Engineer: The target is the probable GTP-binding protein EngB from Actinomycetota: MEFVISATNVDQLPESKAEIALVGRSNVGKSSLLNAVCNRKNLARVSNTPGRTQLINLFQTVSGGTVVDLPGYGYAAVAGKLKRGWEKMIVGYLNEREELDLILVLVDGVIGPTDLDLMMLEQLRASEVDFQIIATKHDKVKPSQRDTRKRDLAKNCEVDPTEVVWTSTSTNEGIEKVRSIINRVLK

The starting minibinder is: MAELTLDQVKKNQRRAARHLKKALDSGEASEAEVEKRLNRVLHVIEYAQKNFSEEEQQEVVEIARETLQ

Predicted structure:
Amino acid sequence: MEFVISATNVDQLPESKAEIALVGRSNVGKSSLLNAVCNRKNLARVSNTPGRTQLINLFQTVSGGTVVDLPGYGYAAVAGKLKRGWEKMIVGYLNEREELDLILVLVDGVIGPTDLDLMMLEQLRASEVDFQIIATKHDKVKPSQRDTRKRDLAKNCEVDPTEVVWTSTSTNEGIEKVRSIINRVLK
Amino acid sequence: MAELTLDQVKKNQRRAARHLKKALDSGEASEAEVEKRLNRVLHVIEYAQKNFSEEEQQEVVEIARETLQ
Repeated sequence: MEFVISATNVDQLPESKAEIALVGRSNVGKSSLLNAVCNRKNLARVSNTPGRTQLINLFQTVSGGTVVDLPGYGYAAVAGKLKRGWEKMIVGYLNEREELDLILVLVDGVIGPTDLDLMMLEQLRASEVDFQIIATKHDKVKPSQRDTRKRDLAKNCEVDPTEVVWTSTSTNEGIEKVRSIINRVLK
Repeated sequence: MAELTLDQVKKNQRRAARHLKKALDSGEASEAEVEKRLNRVLHVIEYAQKNFSEEEQQEVVEIARETLQ
């Protein structure tokens, strides 16, 4: 998977035959998930390069499909002007990127969905965009609490528990499942 | 969040119709998956019925027809 472009809006993105995007609150573990799925430590560095954390970062796979790393929405909440710019960028992407086939919504498995996560899910439903919820940090949830946490997270996100993929980059829980989803969508 | 423009709705419809066509053409999609994809095409038409003129609504319907051919 190779870096192609950092963009400020959807109009700058090249055509693609199939596309998956990733989105989530800052520090949810999006960079770690990307690195684990792709077996490449340097992929997160491109997305975390100063000046690129607030941009749409597009990568091309060997199959010719694309992976899009969307800016985290916790970062945009620092200032009102940045928040409005982020919202315009994301809404434009979701409603104008015809190539978008699936968006992976990363939710912190320890905390559960934040208000910002729920607002993103509402936007995705309103935009008729297919999404897959990825609950991160499975290893940080105590074994005795995992069943309850899985039910509660799914309930709060208004999905069936079987529709949530739980992951840990430290134990590799769920990483092959995410890789399989990406490969199937981008084939 | 602002209401969708006609251009955005047409782009959403082209995407939804492409997903439906892919499911129909694959031979692997379940009846439930096909129904889900069809419902998305119909939801976009419903949005257009509520927000746009009859002529603009017809443009949204035609995008689905053209894409599904």

Analyst: All structures and shifts in binding here come from prediction, not measurement.

Engineer: What does H19R+H43T do to the binder?

Analyst: It is predicted to diminish binding sharply. Originally, H19 in helix 1 hydrogen-bonds to the target's D101, and H43 in helix 2 to its E128. The variant has no reliable placement on the target, and the two changes can't be judged separately. The starting design remains the reference, the best so far.

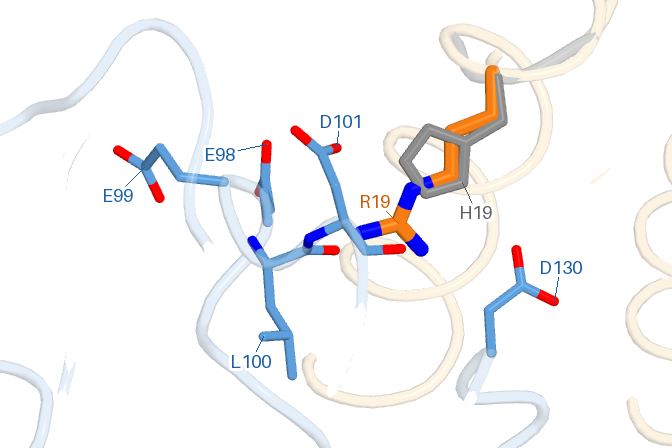
H19R overlaid on the reference pose near target E98 to D101 and D130, with the old side chain gray, the new one orange and target residues blue. Here and below, any dashes link polar atoms that lie close in one sampled model; the discussion ignores those that don't recur across predictions.

Engineer: And K11R+R15L, both in helix 1?

Analyst: Predicted binding falls steeply, leaving no dependable pose. K11 rests against the target's E96 and E98, while R15 hydrogen-bonds to the backbone of target L94 and R97. Leucine's side chain can't donate those bonds, a plausible cause, though K11R may contribute.

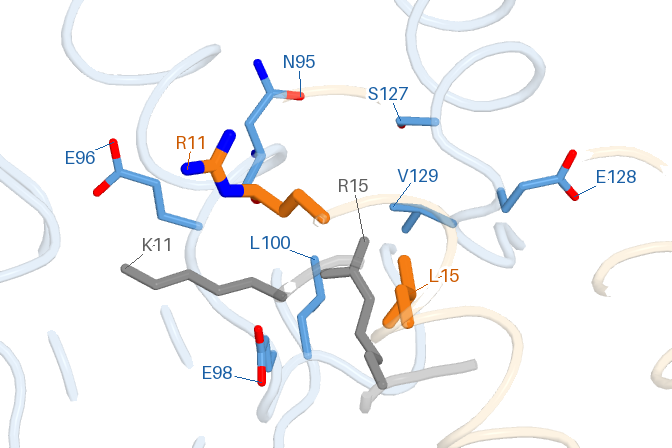
K11R+R15L near target N95, E96, E98 and S127.

Engineer: What about I45H in helix 2?

Analyst: That is predicted to boost binding. Isoleucine has no lasting target contact, whereas histidine hydrogen-bonds to the backbone of target A126. Elsewhere, binder K11 gains a salt bridge to target E96, though R18 loses one to target D101. A polar side chain probably suits this accessible backbone, and the variant becomes the reference.

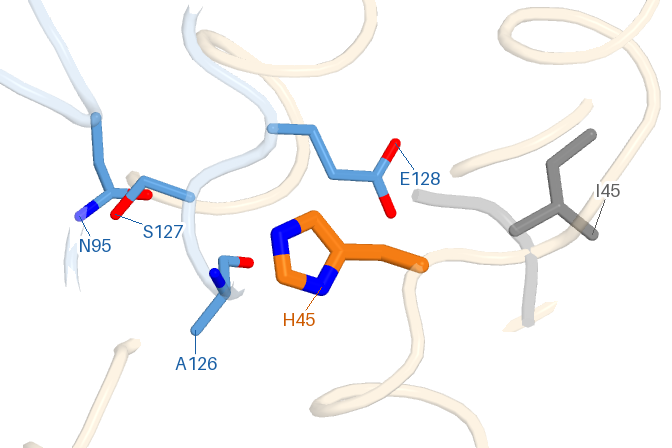
I45H near target A126, S127 and E128, with the old binder overlaid on the new pose.

Engineer: How does A2E+K36M fare?

Analyst: It is expected to diminish binding. A2, in the binder's opening loop, lies against target V91, but glutamate finds no stable partner. In helix 2, K36 forms a salt bridge with target D130, which uncharged methionine only grazes. Either loss could matter, and neither change is kept.

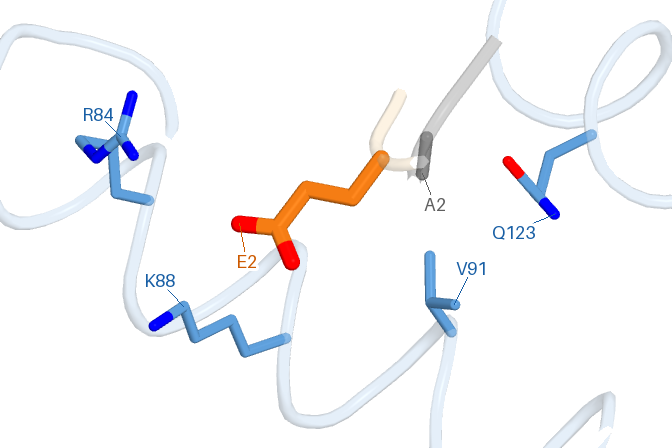
A2E near target R84, K88, V91 and Q123.

Engineer: What happens with Q13A alone?

Analyst: The prediction is a large drop in binding, with no trustworthy pose. Q13 sits in helix 1 without any persistent target contact, so the contacts don't explain this.

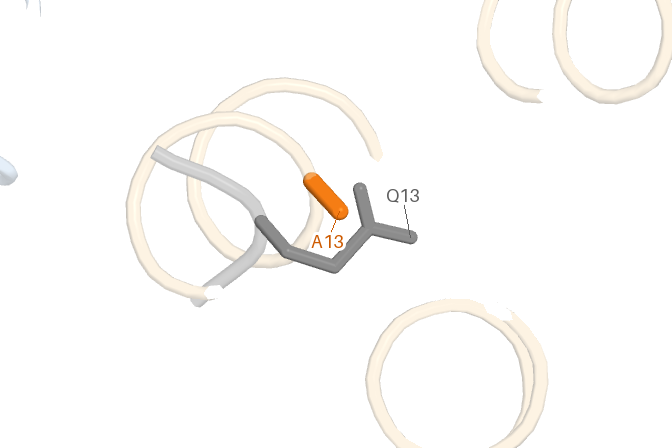
Q13A, with no target residue close enough to show.

Engineer: And H43K?

Analyst: It is predicted to diminish binding. In this reference H43 has no stable contact, and lysine reaches target E128 but forms no salt bridge. Meanwhile binder K11 loses its bridge to target E96, and N12 its backbone hydrogen bond with target N95. Placing a positive charge near an acid is evidently not enough.

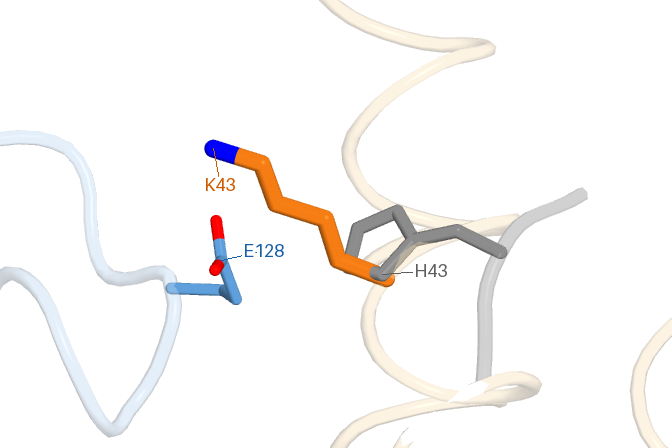
H43K beside target E128.

Engineer: What comes of R18Y+E28D?

Analyst: Modelled binding weakens. R18 in helix 1 has a salt bridge to target E98, while tyrosine merely leans on E98 and E99. Binder loop residue E28 pairs with target K187, a contact the shorter aspartate doesn't hold. Two charge pairs vanish together, so their shares are unclear.

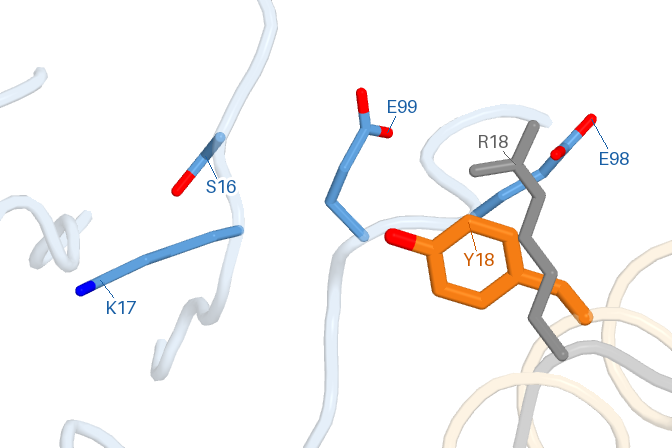
R18Y near target S16, K17, E98 and E99.

Engineer: And R14Y+R37E?

Analyst: This pair is predicted to diminish binding greatly, and no convincing pose emerges. R14 in helix 1 pairs with target E98, and R37 in helix 2 with target D130. Tyrosine removes one positive charge and glutamate reverses the other, probably inviting repulsion from D130.

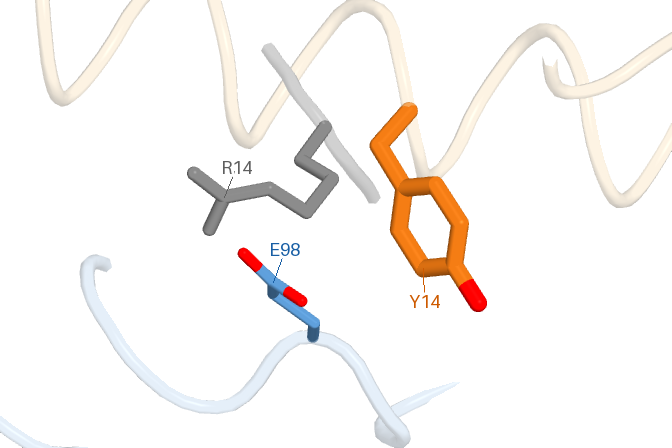
R14Y beside target E98.

Engineer: What does E28Y do by itself?

Analyst: It lowers predicted binding. The loop's salt bridge to target K187 disappears, and tyrosine finds no replacement. Together with the aspartate variant, this suggests glutamate's charge and reach help in this reference, although binder K11 and H19 also lose bonds to the target.

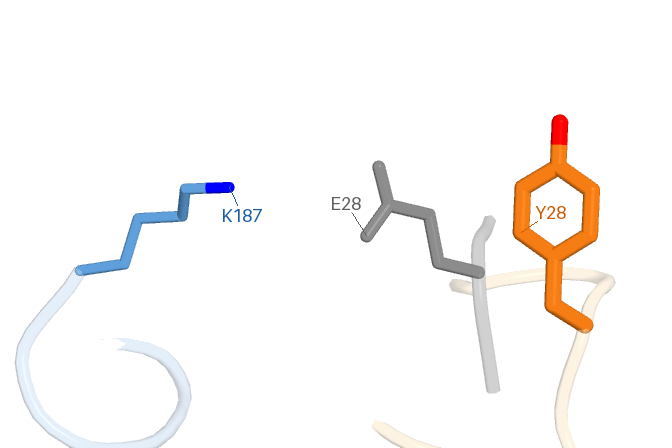
E28Y beside target K187.

Engineer: What about N12R+H43R?

Analyst: Together they are predicted to boost binding. N12 in helix 1 hydrogen-bonds to target N95 and the backbone of S127. Arginine keeps bonds to both, rests against them and adds one to the A126 backbone. R43 forms the salt bridge with target E128 that lysine did not, perhaps thanks to its longer reach and forked tip. Binder R18 also regains target D101. Neither change can take sole credit, and both enter the reference.

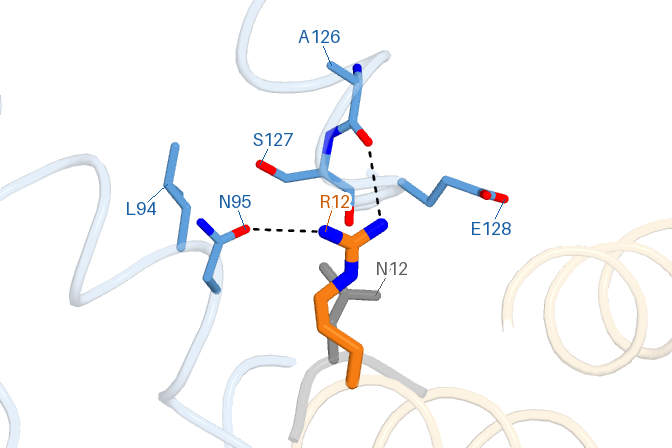
N12R near target N95, A126, S127 and E128.

Engineer: From there, R12S+R18H?

Analyst: Binding is predicted to diminish. Serine still bonds to target N95 but gives up A126 and S127. Histidine loses R18's hold on the backbone of target E98 and E99 and its bridge to D101. Binder K22 loses D101 too, so the grip on that acidic loop seems to loosen.

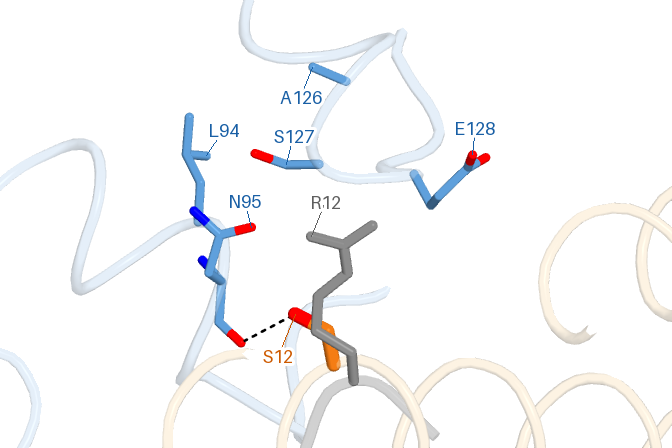
R12S near target N95, A126 and S127.

Engineer: And R12L alone?

Analyst: Predicted binding is essentially unchanged, and the reference keeps R12. Leucine lies against target N95 with none of arginine's hydrogen bonds, so those appear dispensable. That points tentatively to R43 for the earlier gain and R18H for the last loss, though serine may simply be too small.

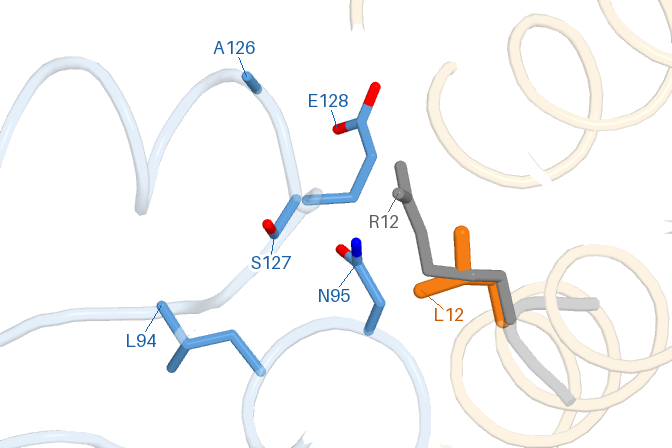
R12L near target N95, A126 and S127.

Engineer: How about R18W+K22E?

Analyst: A severe loss of binding is predicted, with no credible pose. Both helix 1 residues normally form salt bridges with target D101. Bulky, neutral tryptophan can't do that, and glutamate would set acid against acid, which probably suits this loop poorly.

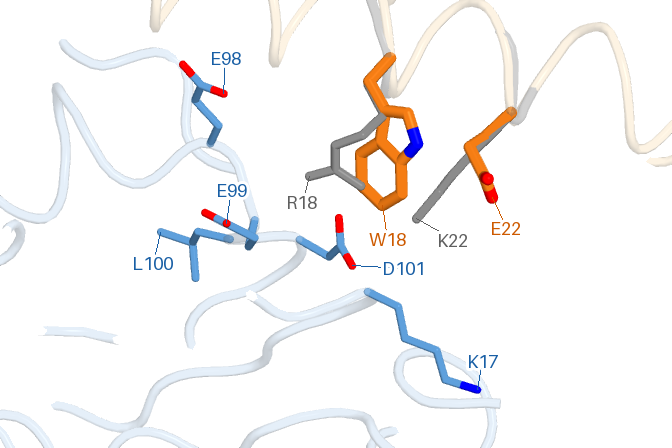
R18W+K22E overlaid on the reference pose near target K17 and E98 to D101.

Engineer: What does K11R+R15L do on the current reference?

Analyst: Again it is predicted to diminish binding sharply, without a reliable pose. Here K11 bridges to target E96, and R15 bonds to the backbone of target L94, R97 and S127. Since K11R keeps its charge, losing R15 is the likelier cause, but it is never changed alone.

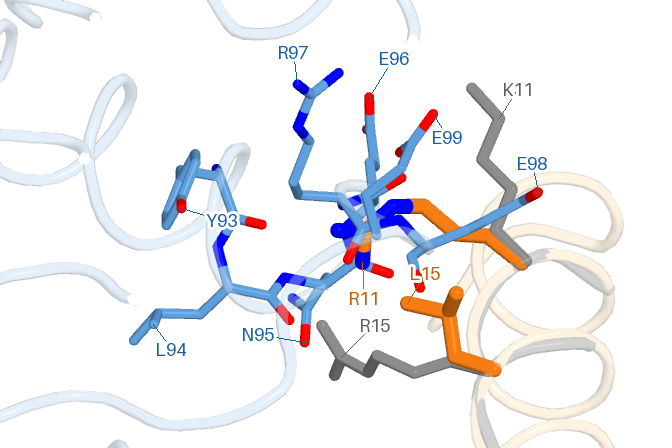
K11R+R15L overlaid on the reference pose near target Y93 to E99.

Engineer: And A2E+V9A?

Analyst: This variant is predicted to boost binding and becomes the reference. A2 now has no lasting contact, whereas glutamate hydrogen-bonds to target N95, Q123 and S127 and rests on A126. Its carboxylate suits those hydrogen-bond donors. Position 9 in helix 1 has no steady contact either way, so E2 is the visible explanation. Still, it made no such bonds alongside K36M in an earlier reference, so context matters and V9A may help.

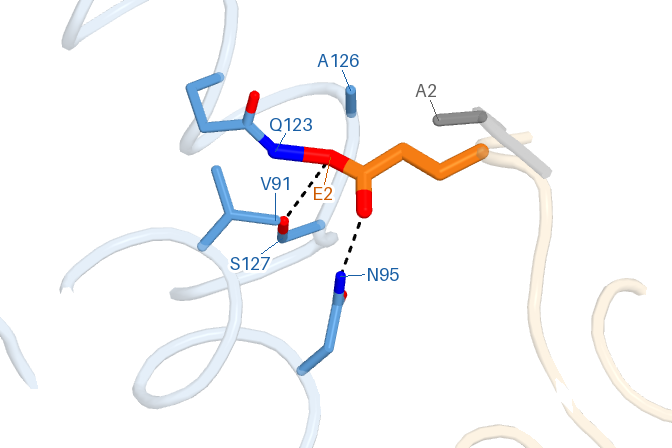
A2E near target N95, Q123, A126 and S127.

Engineer: What about Q13A+Q57H?

Analyst: Predicted binding stays about level, so the reference stands. Neither position 13 nor position 57, in helix 3, holds a target contact before or after. Q13A's earlier large penalty doesn't recur, perhaps because of the different reference or Q57H, but the contacts can't say.

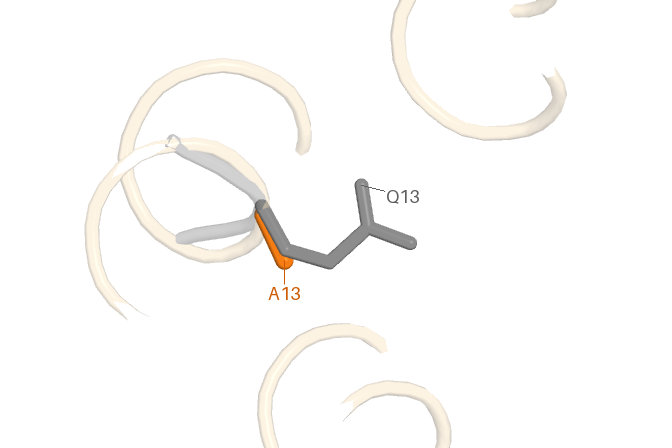
Q13A, with no target residue near enough to be drawn.

Engineer: Which design comes out best overall?

Analyst: The one carrying A2E+V9A+N12R+H43R+I45H, which has a confidently modelled interface and is predicted to bind far better than the start: MEELTLDQAKKRQRRAARHLKKALDSGEASEAEVEKRLNRVLRVHEYAQKNFSEEEQQEVVEIARETLQ

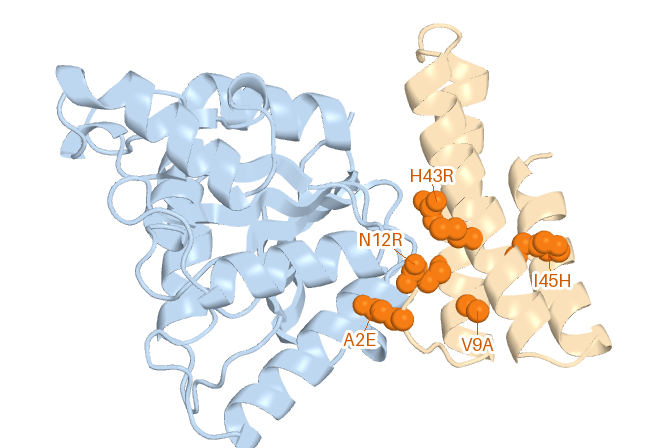
The final complex, with the target pale blue, the binder pale orange and side chains that differ from the start as orange spheres.

Engineer: So what does this target want from a binder?

Analyst: The predictions favor positive side chains facing two acidic stretches. On helix 1, K11 lies against target E96 and E98, R14 pairs with E98, and R18, H19 and K22 hold D101, while R15 donates hydrogen bonds to the target's backbone. On helix 2, K36, R37 and R40 pair with target D130, and R43 with E128, where lysine fares poorly in an earlier reference.

Around target N95, Q123 and S127, the predictions favor glutamate at binder position 2, at least alongside A9, and position 12 accepts arginine or leucine. Histidine is favored over isoleucine at 45, and glutamate is worth keeping at 28, though neither shows a steady contact in the final complex.

They disfavor replacing the binder's basic residues at 14, 15, 18, 22, 36 and 37 with acidic, aromatic or other uncharged ones, bearing in mind that all this evidence comes from paired changes.